The helix-rich face of a bacterial toxin and the antibody residues that cover it

The surface covered here is built mainly from two helices and the turn between them, with a loop and strand from the start of the chain alongside. It belongs to a RelE/ParE-family toxin from Rhizobium rosettiformans, and the sequence used may be only one domain of it. Such toxins are the harmful half of bacterial toxin-antitoxin pairs. The binder is an antibody Fv, a heavy-chain and a light-chain variable domain. Structures and effects alike were computed by a prediction model, not measured, and real binding may differ.

Target sequence: MTRPLIIHPDAAGELNDLYDYIAEHSGPDRAWGYVSAIKSFLVDLCAYPERGSLRSSAVDGLRIIGFRRRLSIAFVARDGDVLVLGFFYAGRSIDAALLAQRVNLTEGR

Starting binder: VH: QVQLQQPGAELVKPGASVRLSCKASGYTFTNYWIYWVRQRPGQGLQSIGGIRPKFGQTNFNERFKTKATLTVDKSSSIAYLQLNSLTSEDSAVYYCTRNLQPVIGFNFAYWGQGTLVTVSA VL: DIQMTQTTSSLSASLGDRVTISCRASQDVSHLLNWYQQKPDGTVKLLIYYARVLHSGVSSRFSGSGSGTDYSLTIKNLEQEDIATYFCQQSLSPPLTFGGGTKLEIK

Backbone model:
Amino acid sequence: MTRPLIIHPDAAGELNDLYDYIAEHSGPDRAWGYVSAIKSFLVDLCAYPERGSLRSSAVDGLRIIGFRRRLSIAFVARDGDVLVLGFFYAGRSIDAALLAQRVNLTEGR
Amino acid sequence: QVQLQQPGAELVKPGASVRLSCKASGYTFTNYWIYWVRQRPGQGLQSIGGIRPKFGQTNFNERFKTKATLTVDKSSSIAYLQLNSLTSEDSAVYYCTRNLQPVIGFNFAYWGQGTLVTVSA
Amino acid sequence: DIQMTQTTSSLSASLGDRVTISCRASQDVSHLLNWYQQKPDGTVKLLIYYARVLHSGVSSRFSGSGSGTDYSLTIKNLEQEDIATYFCQQSLSPPLTFGGGTKLEIK
């Protein structure tokens, strides 16, 4: 049974920043290809959301999964959905305090 | 408040071209896809394609690739749909829309009022 | 192309009723499904995205449900302003396709 995907608004903003970064450095076609692959990956994740590394942190049930070595995706698998909390590109440190704020503001915009 | 302004109507002759405008305001124009949706009289909604203004990248429904051209004027925050070689089958209301979240344009969150195109001799 | 089917083209109900509008996709769309309201004057609004998430400013009388290929929009406590045509739309893969619409009339 596939759970619906929800992307936190601030995580969507991070994905936009990633798109613009790749477009500036590698061209818009490559940026679109990369983001489209992330979309497909997130859809697949919702079918099998127990993937990734479960983190013992302030965010209960937090999982981190890598995408193509350079991107870490932070999410929680809830009973009714999969909530994407953040995207951390190119070795950026995972910010547990930030993710804890986002999990408490879980409404789709 | 997000607003998409479209002219109300265009009357054109068969074989001609028309360029429909969509003036955007209330948000950062370059960050969001603008999609175009057609509705023929008494029929449902059909997507034509979209454009992301920042880099001009487009995504077309294949059946419209030769009929339609999408462009933007970033400085004026205007998106354009050009329709070529018009026939009576192109008579429809044409809506512009903006997606909800930047980049991942899965939906049509905000809509213009639509432009009625009438193709008549 | 993913085909979206709304088998009920027209639905009539009374004020205060609960109605359910159905939508079927030709393949699993993984909750990447949206609902739109088109008023008689042509005005279109997004109601629901990701199959279940209410768009900002939309009345909580609207709700979405379903999974896989079968989805529904439920409107409870029908009001006069709910007179409209309702469209589903899949956002899994291009071309983004709509159902044929369900026209809601209130007696």

Binder residues are numbered straight along each chain. On the target, the first helix offers A12, L15, N16, Y19 and the acidic D20, A23 and E24. P28 and D29 form the turn, and the second helix adds W32, V35, S36, K39 and V43. Beside them lie T2, R3, P4, L5, I6 and I7. The patch is therefore greasy and aromatic in places, acidic at one end and basic at K39. In the starting model, heavy-chain R52 formed a salt bridge with D20, and heavy-chain F106 rested against K39. Each step below was tried on the best design so far, called the baseline.

Step 1. The change was light-chain L32Y, in CDR-L1, and it ranked worse in the predictions, so the baseline stayed. L32 had no lasting contact with the target, and Y32 did not settle into a reliable position either. Tyrosine is larger and more polar than leucine, which may have suited this spot poorly, but the contacts do not show why the ranking fell.

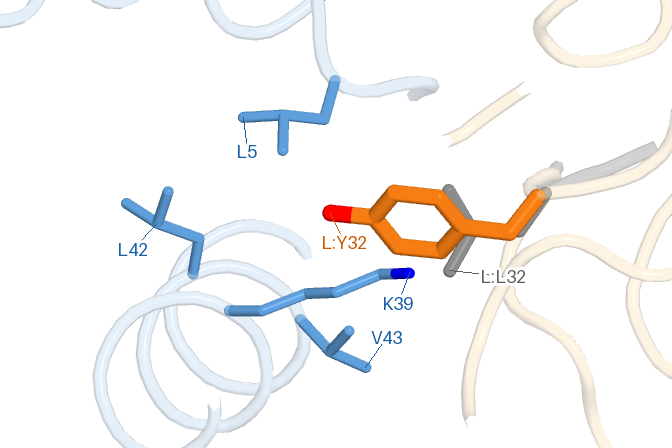
Light-chain L32Y, with the old side chain in gray, the new one in orange and target residues L5, K39, L42 and V43 in blue. These views use one predicted model apiece and draw its polar contacts as dashes; some don't hold up in repeat predictions, and the text doesn't count them.

Step 2. Heavy-chain W33F + light-chain H31F were tried together, and predicted binding was essentially unchanged; the baseline was kept. Neither original residue, one in CDR-H1 and one in CDR-L1, had a steady partner. Afterwards heavy-chain F33 lay against W32, light-chain F31 met T2 and R3, and heavy-chain I104 reached I7. These extra contacts brought no clear predicted gain, perhaps because they were too modest to matter.

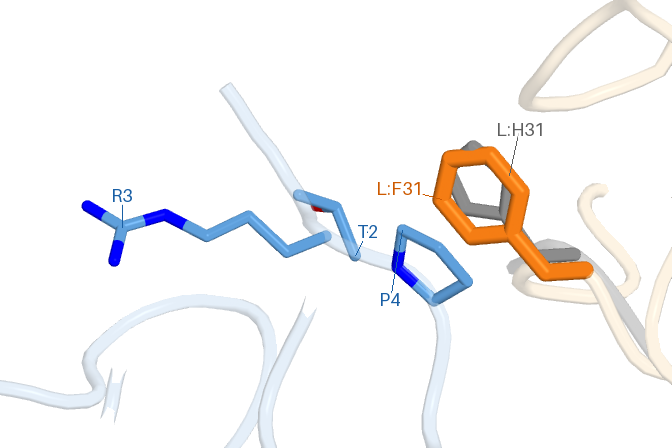
Light-chain H31F beside target residues T2, R3 and P4.

Step 3. Light-chain R52M, in CDR-L2, was predicted to be tolerated, with no real difference from the baseline, which stayed in place. R52 had no steady target contact at this stage, while M52 touched P4. Methionine gives up arginine's charge for a greasy side chain, a reasonable match for proline, but a single added contact was apparently not enough to shift the prediction.

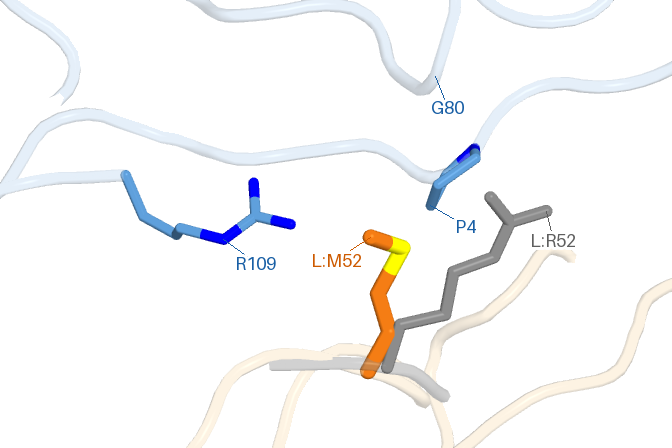
Light-chain R52M beside target residues P4, G80 and R109.

Step 4. Light-chain H31R + light-chain V53R put two positive charges on the light chain, and the pair was predicted to be damaging, so the baseline stood. R31 gained a salt bridge with D44. R53 lay along T2 and V43, and its side chain hydrogen-bonded to the backbone of V43. Heavy-chain Q101 also came to rest on K39. The whole pose moved, however, and the new polar contacts presumably did not repay that shift.

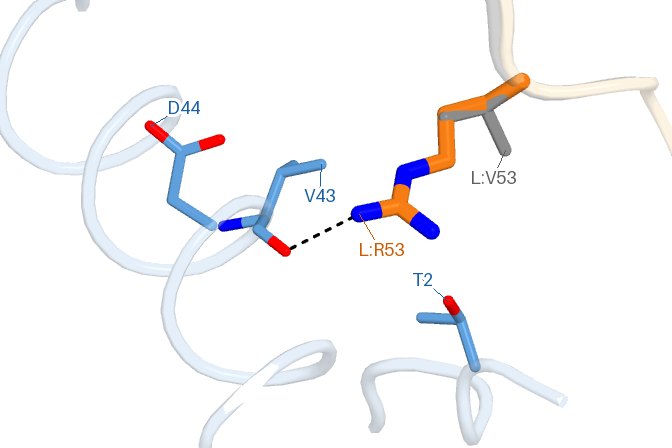
Light-chain V53R near target residues T2, V43 and D44, with the old binder laid onto the new pose.

Step 5. Heavy-chain G105I + light-chain P94K ranked better in the predictions and became the new baseline. Neither G105, in CDR-H3, nor P94, in CDR-L3, had held a steady contact. Now I105 covered part of K39 and K94 lay against W32. The pose shifted too: heavy-chain F55 met E24, and heavy-chain Q57 touched P28 and hydrogen-bonded to its backbone, while F106 left K39. Isoleucine supplies a greasy side chain that glycine lacks, which may have helped, though the two changes cannot be separated here.

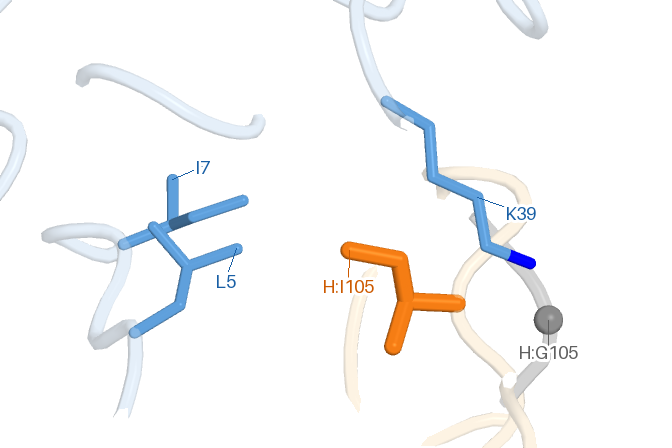
Heavy-chain G105I beside target residues L5, I7 and K39.

Step 6. With light-chain V53F, in CDR-L2, computed binding went down, and the baseline held. V53 had sat against I6; the larger F53 turned up against R3 and P4 instead, and the pose shifted. Heavy-chain W33 moved from W32 to Y19, heavy-chain R52 lost Y19, and heavy-chain K54 lost D20. Phenylalanine is probably too bulky for the place valine occupied.

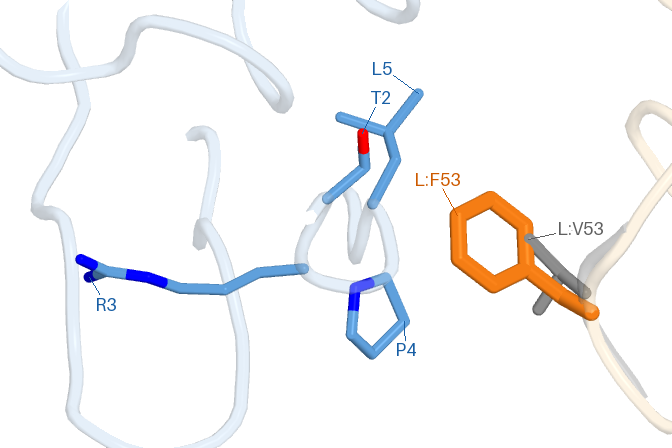
Light-chain V53F near target residues T2, R3, P4 and L5, with the old binder laid onto the new pose.

Step 7. Heavy-chain I105Q + light-chain L92Y ranked far worse than the baseline, which was retained. I105 had rested on K39, and the backbone of L92, in CDR-L3, had hydrogen-bonded to that same lysine. Neither Q105 nor Y92 found a dependable position. Replacing isoleucine with polar glutamine may have cost greasy contact, but with two changes made together the blame cannot be assigned.

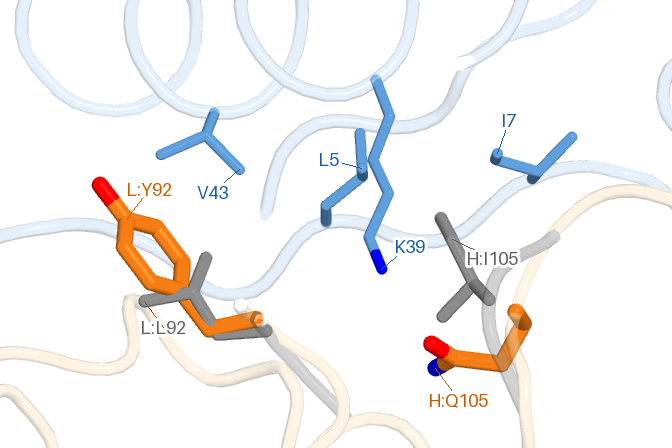
Light-chain L92Y and heavy-chain I105Q beside target residues L5, I7, K39 and V43.

Step 8. Heavy-chain Q101L, a lone change in CDR-H3, was predicted to be strongly damaging, and the baseline remained. The Q101 side chain had hydrogen-bonded to the backbone of I7 and rested on A12. L101 merely grazed I7. The pose moved, and heavy-chain R52 lost its hydrogen bond to N16. Leucine is close to glutamine in size but cannot hydrogen-bond through its side chain, which probably explains much of the loss.

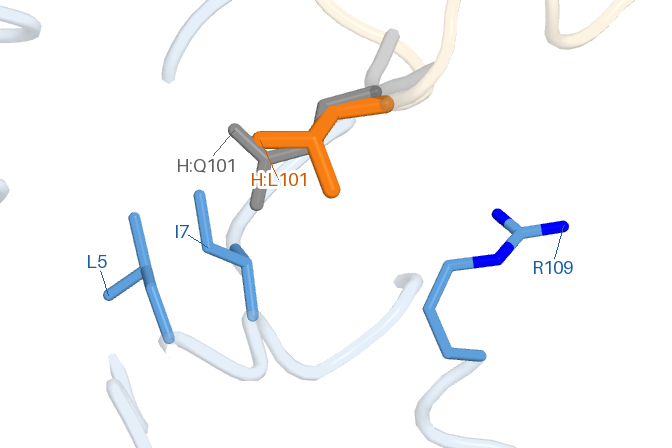
Heavy-chain Q101L near target residues L5, I7 and R109, with the old binder laid onto the new pose.

Step 9. Heavy-chain F55L + heavy-chain Q101T made the modelled interaction much weaker, so nothing was carried forward. F55, in CDR-H2, had covered A23 and E24, whereas L55 only brushed D20. T101 lost the Q101 contacts with I7 and A12 altogether. Light-chain K94 picked up a salt bridge with D29, without rescuing the design. Threonine is shorter than glutamine and may not reach I7; how much F55L added is unknown.

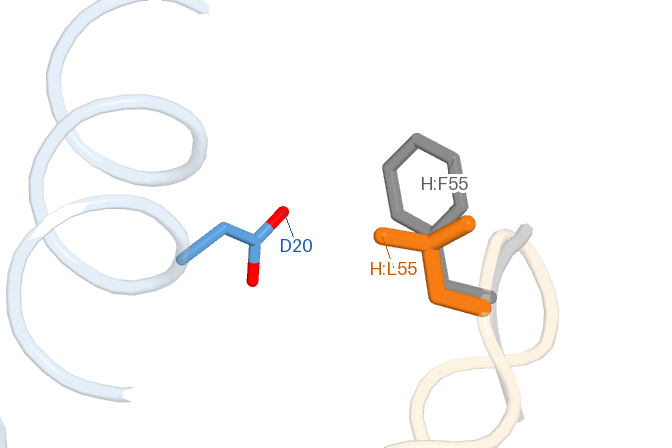
Heavy-chain F55L near target residue D20, with the old binder laid onto the new pose.

Step 10. Heavy-chain V103F + light-chain S30H + light-chain R52K ranked worse, and the baseline stayed. V103, in CDR-H3, had touched A12 and L15; F103 spread over L15, N16 and V35. H30 gained contact with V43. K52 kept P4 but lost the links R52 had made to G80 and D81. Elsewhere, heavy-chain F55 left E24 and heavy-chain Q57 left P28. The larger ring at 103 may have disturbed its surroundings, but three changes leave the cause open.

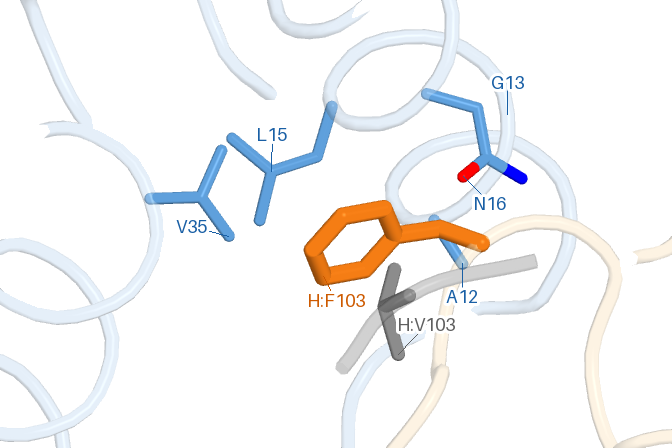
Heavy-chain V103F beside target residues A12, G13, L15, N16 and V35.

Step 11. For heavy-chain Y32F + heavy-chain V103I, predicted binding was reduced, leaving the baseline as it was. Y32, in CDR-H1, had no steady partner, and F32 just grazed G108. I103 kept A12 and L15 and added N16, yet the pose shifted, with heavy-chain W33 leaving W32 and heavy-chain R52 losing its hydrogen bond to N16. The extra bulk at 103 may have contributed, but the pair was not separated.

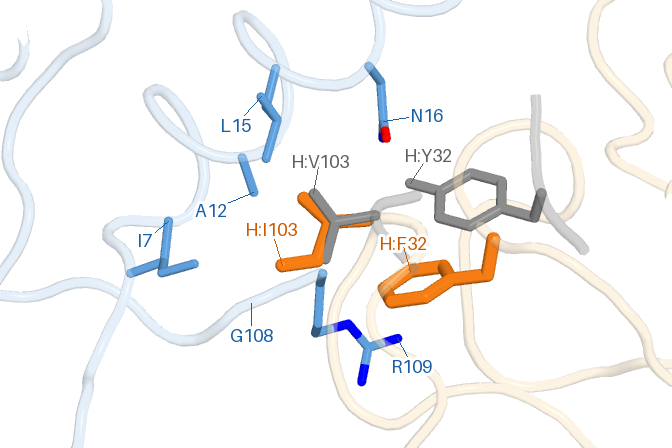
Heavy-chain V103I and Y32F beside target residues I7, A12, L15, N16, G108 and R109.

Step 12. Heavy-chain I105V, tested alone, was predicted to be damaging, and the baseline was unchanged. I105 had rested on K39, and V105 hardly reached it. Heavy-chain F55 also lost E24, and heavy-chain Q57 lost its hydrogen bond to the P28 backbone. Valine is just as greasy but one carbon smaller, so the likely problem is lost reach.

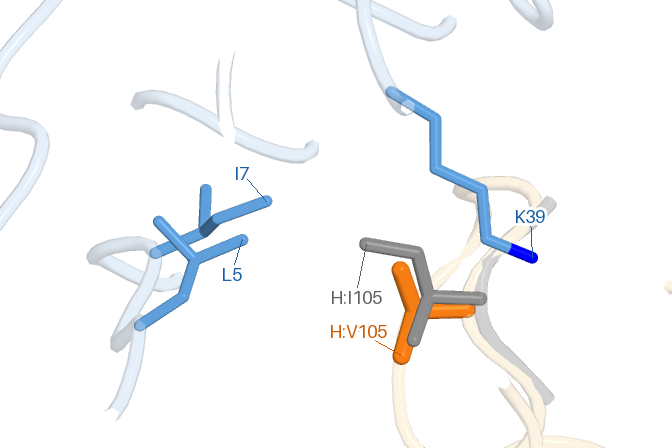
Heavy-chain I105V beside target residues L5, I7 and K39.

Step 13. Light-chain S91W, in CDR-L3, was predicted to be advantageous and became the new baseline. The backbone of residue 91 kept its hydrogen bond to K39, and the tryptophan side chain now lay on that lysine as well. Heavy-chain F55 gained Y19, and heavy-chain V103 exchanged A12 and L15 for N16 and Y19. A large aromatic side chain can cover a long lysine far better than serine, the likely source of the gain.

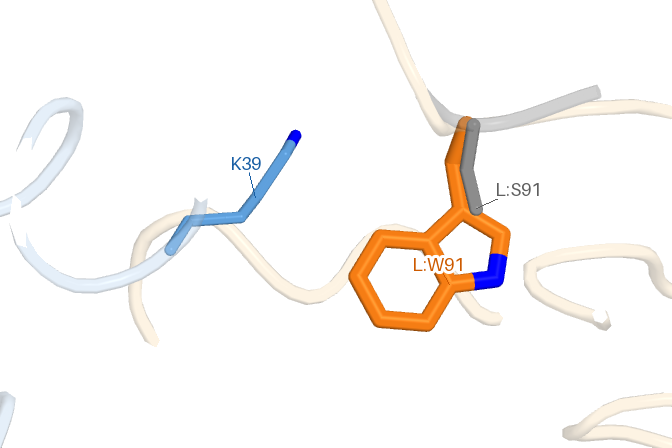
Light-chain S91W beside target residue K39.

Step 14. Heavy-chain R52G + light-chain Y49T + light-chain R52G went in together, and the modelled interaction got stronger, giving a new baseline. Heavy-chain R52 had bonded to N16 and D20, and light-chain R52 had met P4 and G80; both glycines gave those contacts up. Y49, a framework residue, had no steady contact before or after. In return, heavy-chain Q57 hydrogen-bonded to D29 and the backbone of heavy-chain I104 to K39. These gains only partly explain the result, and no single change can claim it.

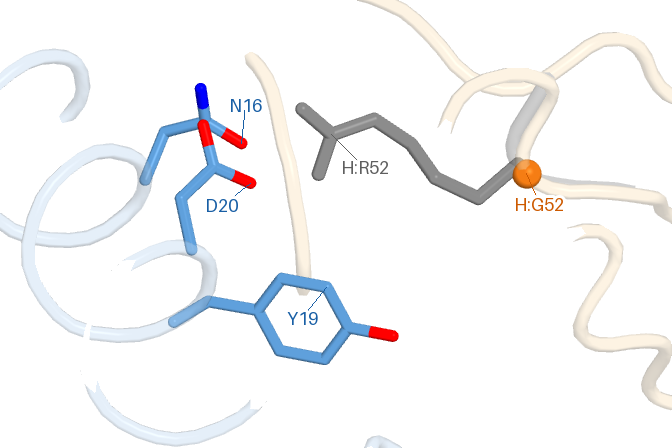
Heavy-chain R52G beside target residues N16, Y19 and D20.

Step 15. Heavy-chain V103S + light-chain L92D ranked worse than the baseline, which stood. V103 had touched N16, Y19 and V35, while S103 met L15 and N16. D92 kept the backbone hydrogen bond to K39, but the one from heavy-chain I104 disappeared. Small, polar serine probably covers this partly greasy surface less well, though the effect of L92D was not isolated.

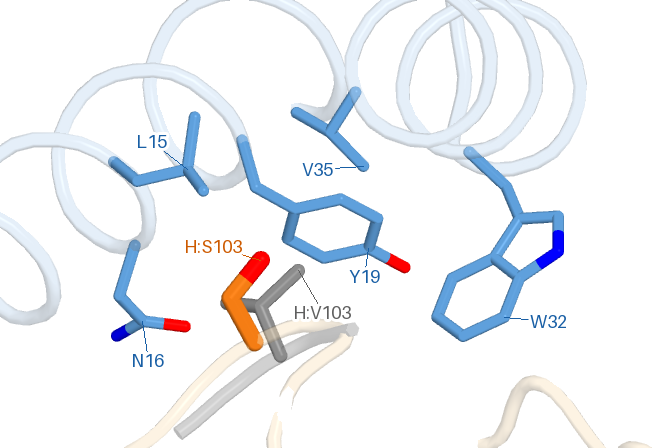
Heavy-chain V103S beside target residues L15, N16, Y19, W32 and V35.

The overall best was the design from step 14, predicted to bind far better than the start.

Final binder: VH: QVQLQQPGAELVKPGASVRLSCKASGYTFTNYWIYWVRQRPGQGLQSIGGIGPKFGQTNFNERFKTKATLTVDKSSSIAYLQLNSLTSEDSAVYYCTRNLQPVIIFNFAYWGQGTLVTVSA VL: DIQMTQTTSSLSASLGDRVTISCRASQDVSHLLNWYQQKPDGTVKLLITYAGVLHSGVSSRFSGSGSGTDYSLTIKNLEQEDIATYFCQQWLSKPLTFGGGTKLEIK

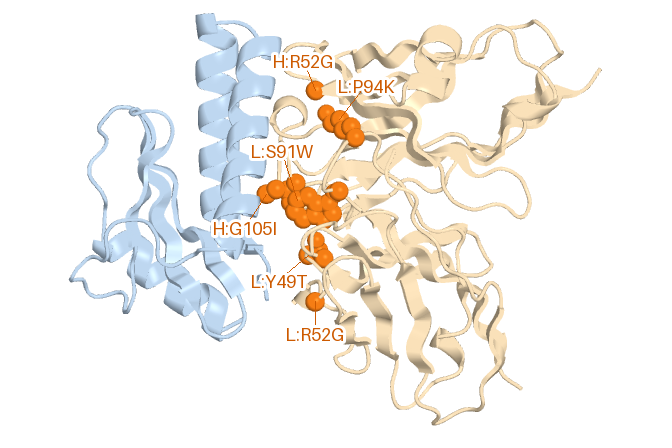
The whole complex, with the target in pale blue, the binder in pale orange and side chains that differ from the start as orange spheres.

What this target wants, according to the predictions, is a heavy chain that fills the helical face and a light chain that holds K39. At heavy-chain 101 they favor glutamine, whose side chain bonds to the I7 backbone; leucine alone was strongly disfavored, and threonine fared badly in a pair. Heavy-chain 105 favors isoleucine over the smaller valine, and glutamine also did poorly in a pair. Heavy-chain 103 seems to want valine, since phenylalanine, isoleucine and serine all ranked worse, though never alone.

On the light chain, tryptophan at 91 suits K39, and valine at 53 is preferred to bulky phenylalanine; arginine there also fell short, alongside another change. Leucine at 32 was preferred to tyrosine. In the final model, heavy-chain F55 spans Y19 to P28, K54 pairs with D20, and Q57 bonds around the turn. These look worth keeping, but K54 and Q57 were never varied, and F55 only in company. Arginine at 52 appears dispensable in both chains, so a visible salt bridge is not proof that a residue is needed. Above all, the predictions favor avoiding changes that swap fitted greasy contacts for polar ones, or that push the whole pose aside.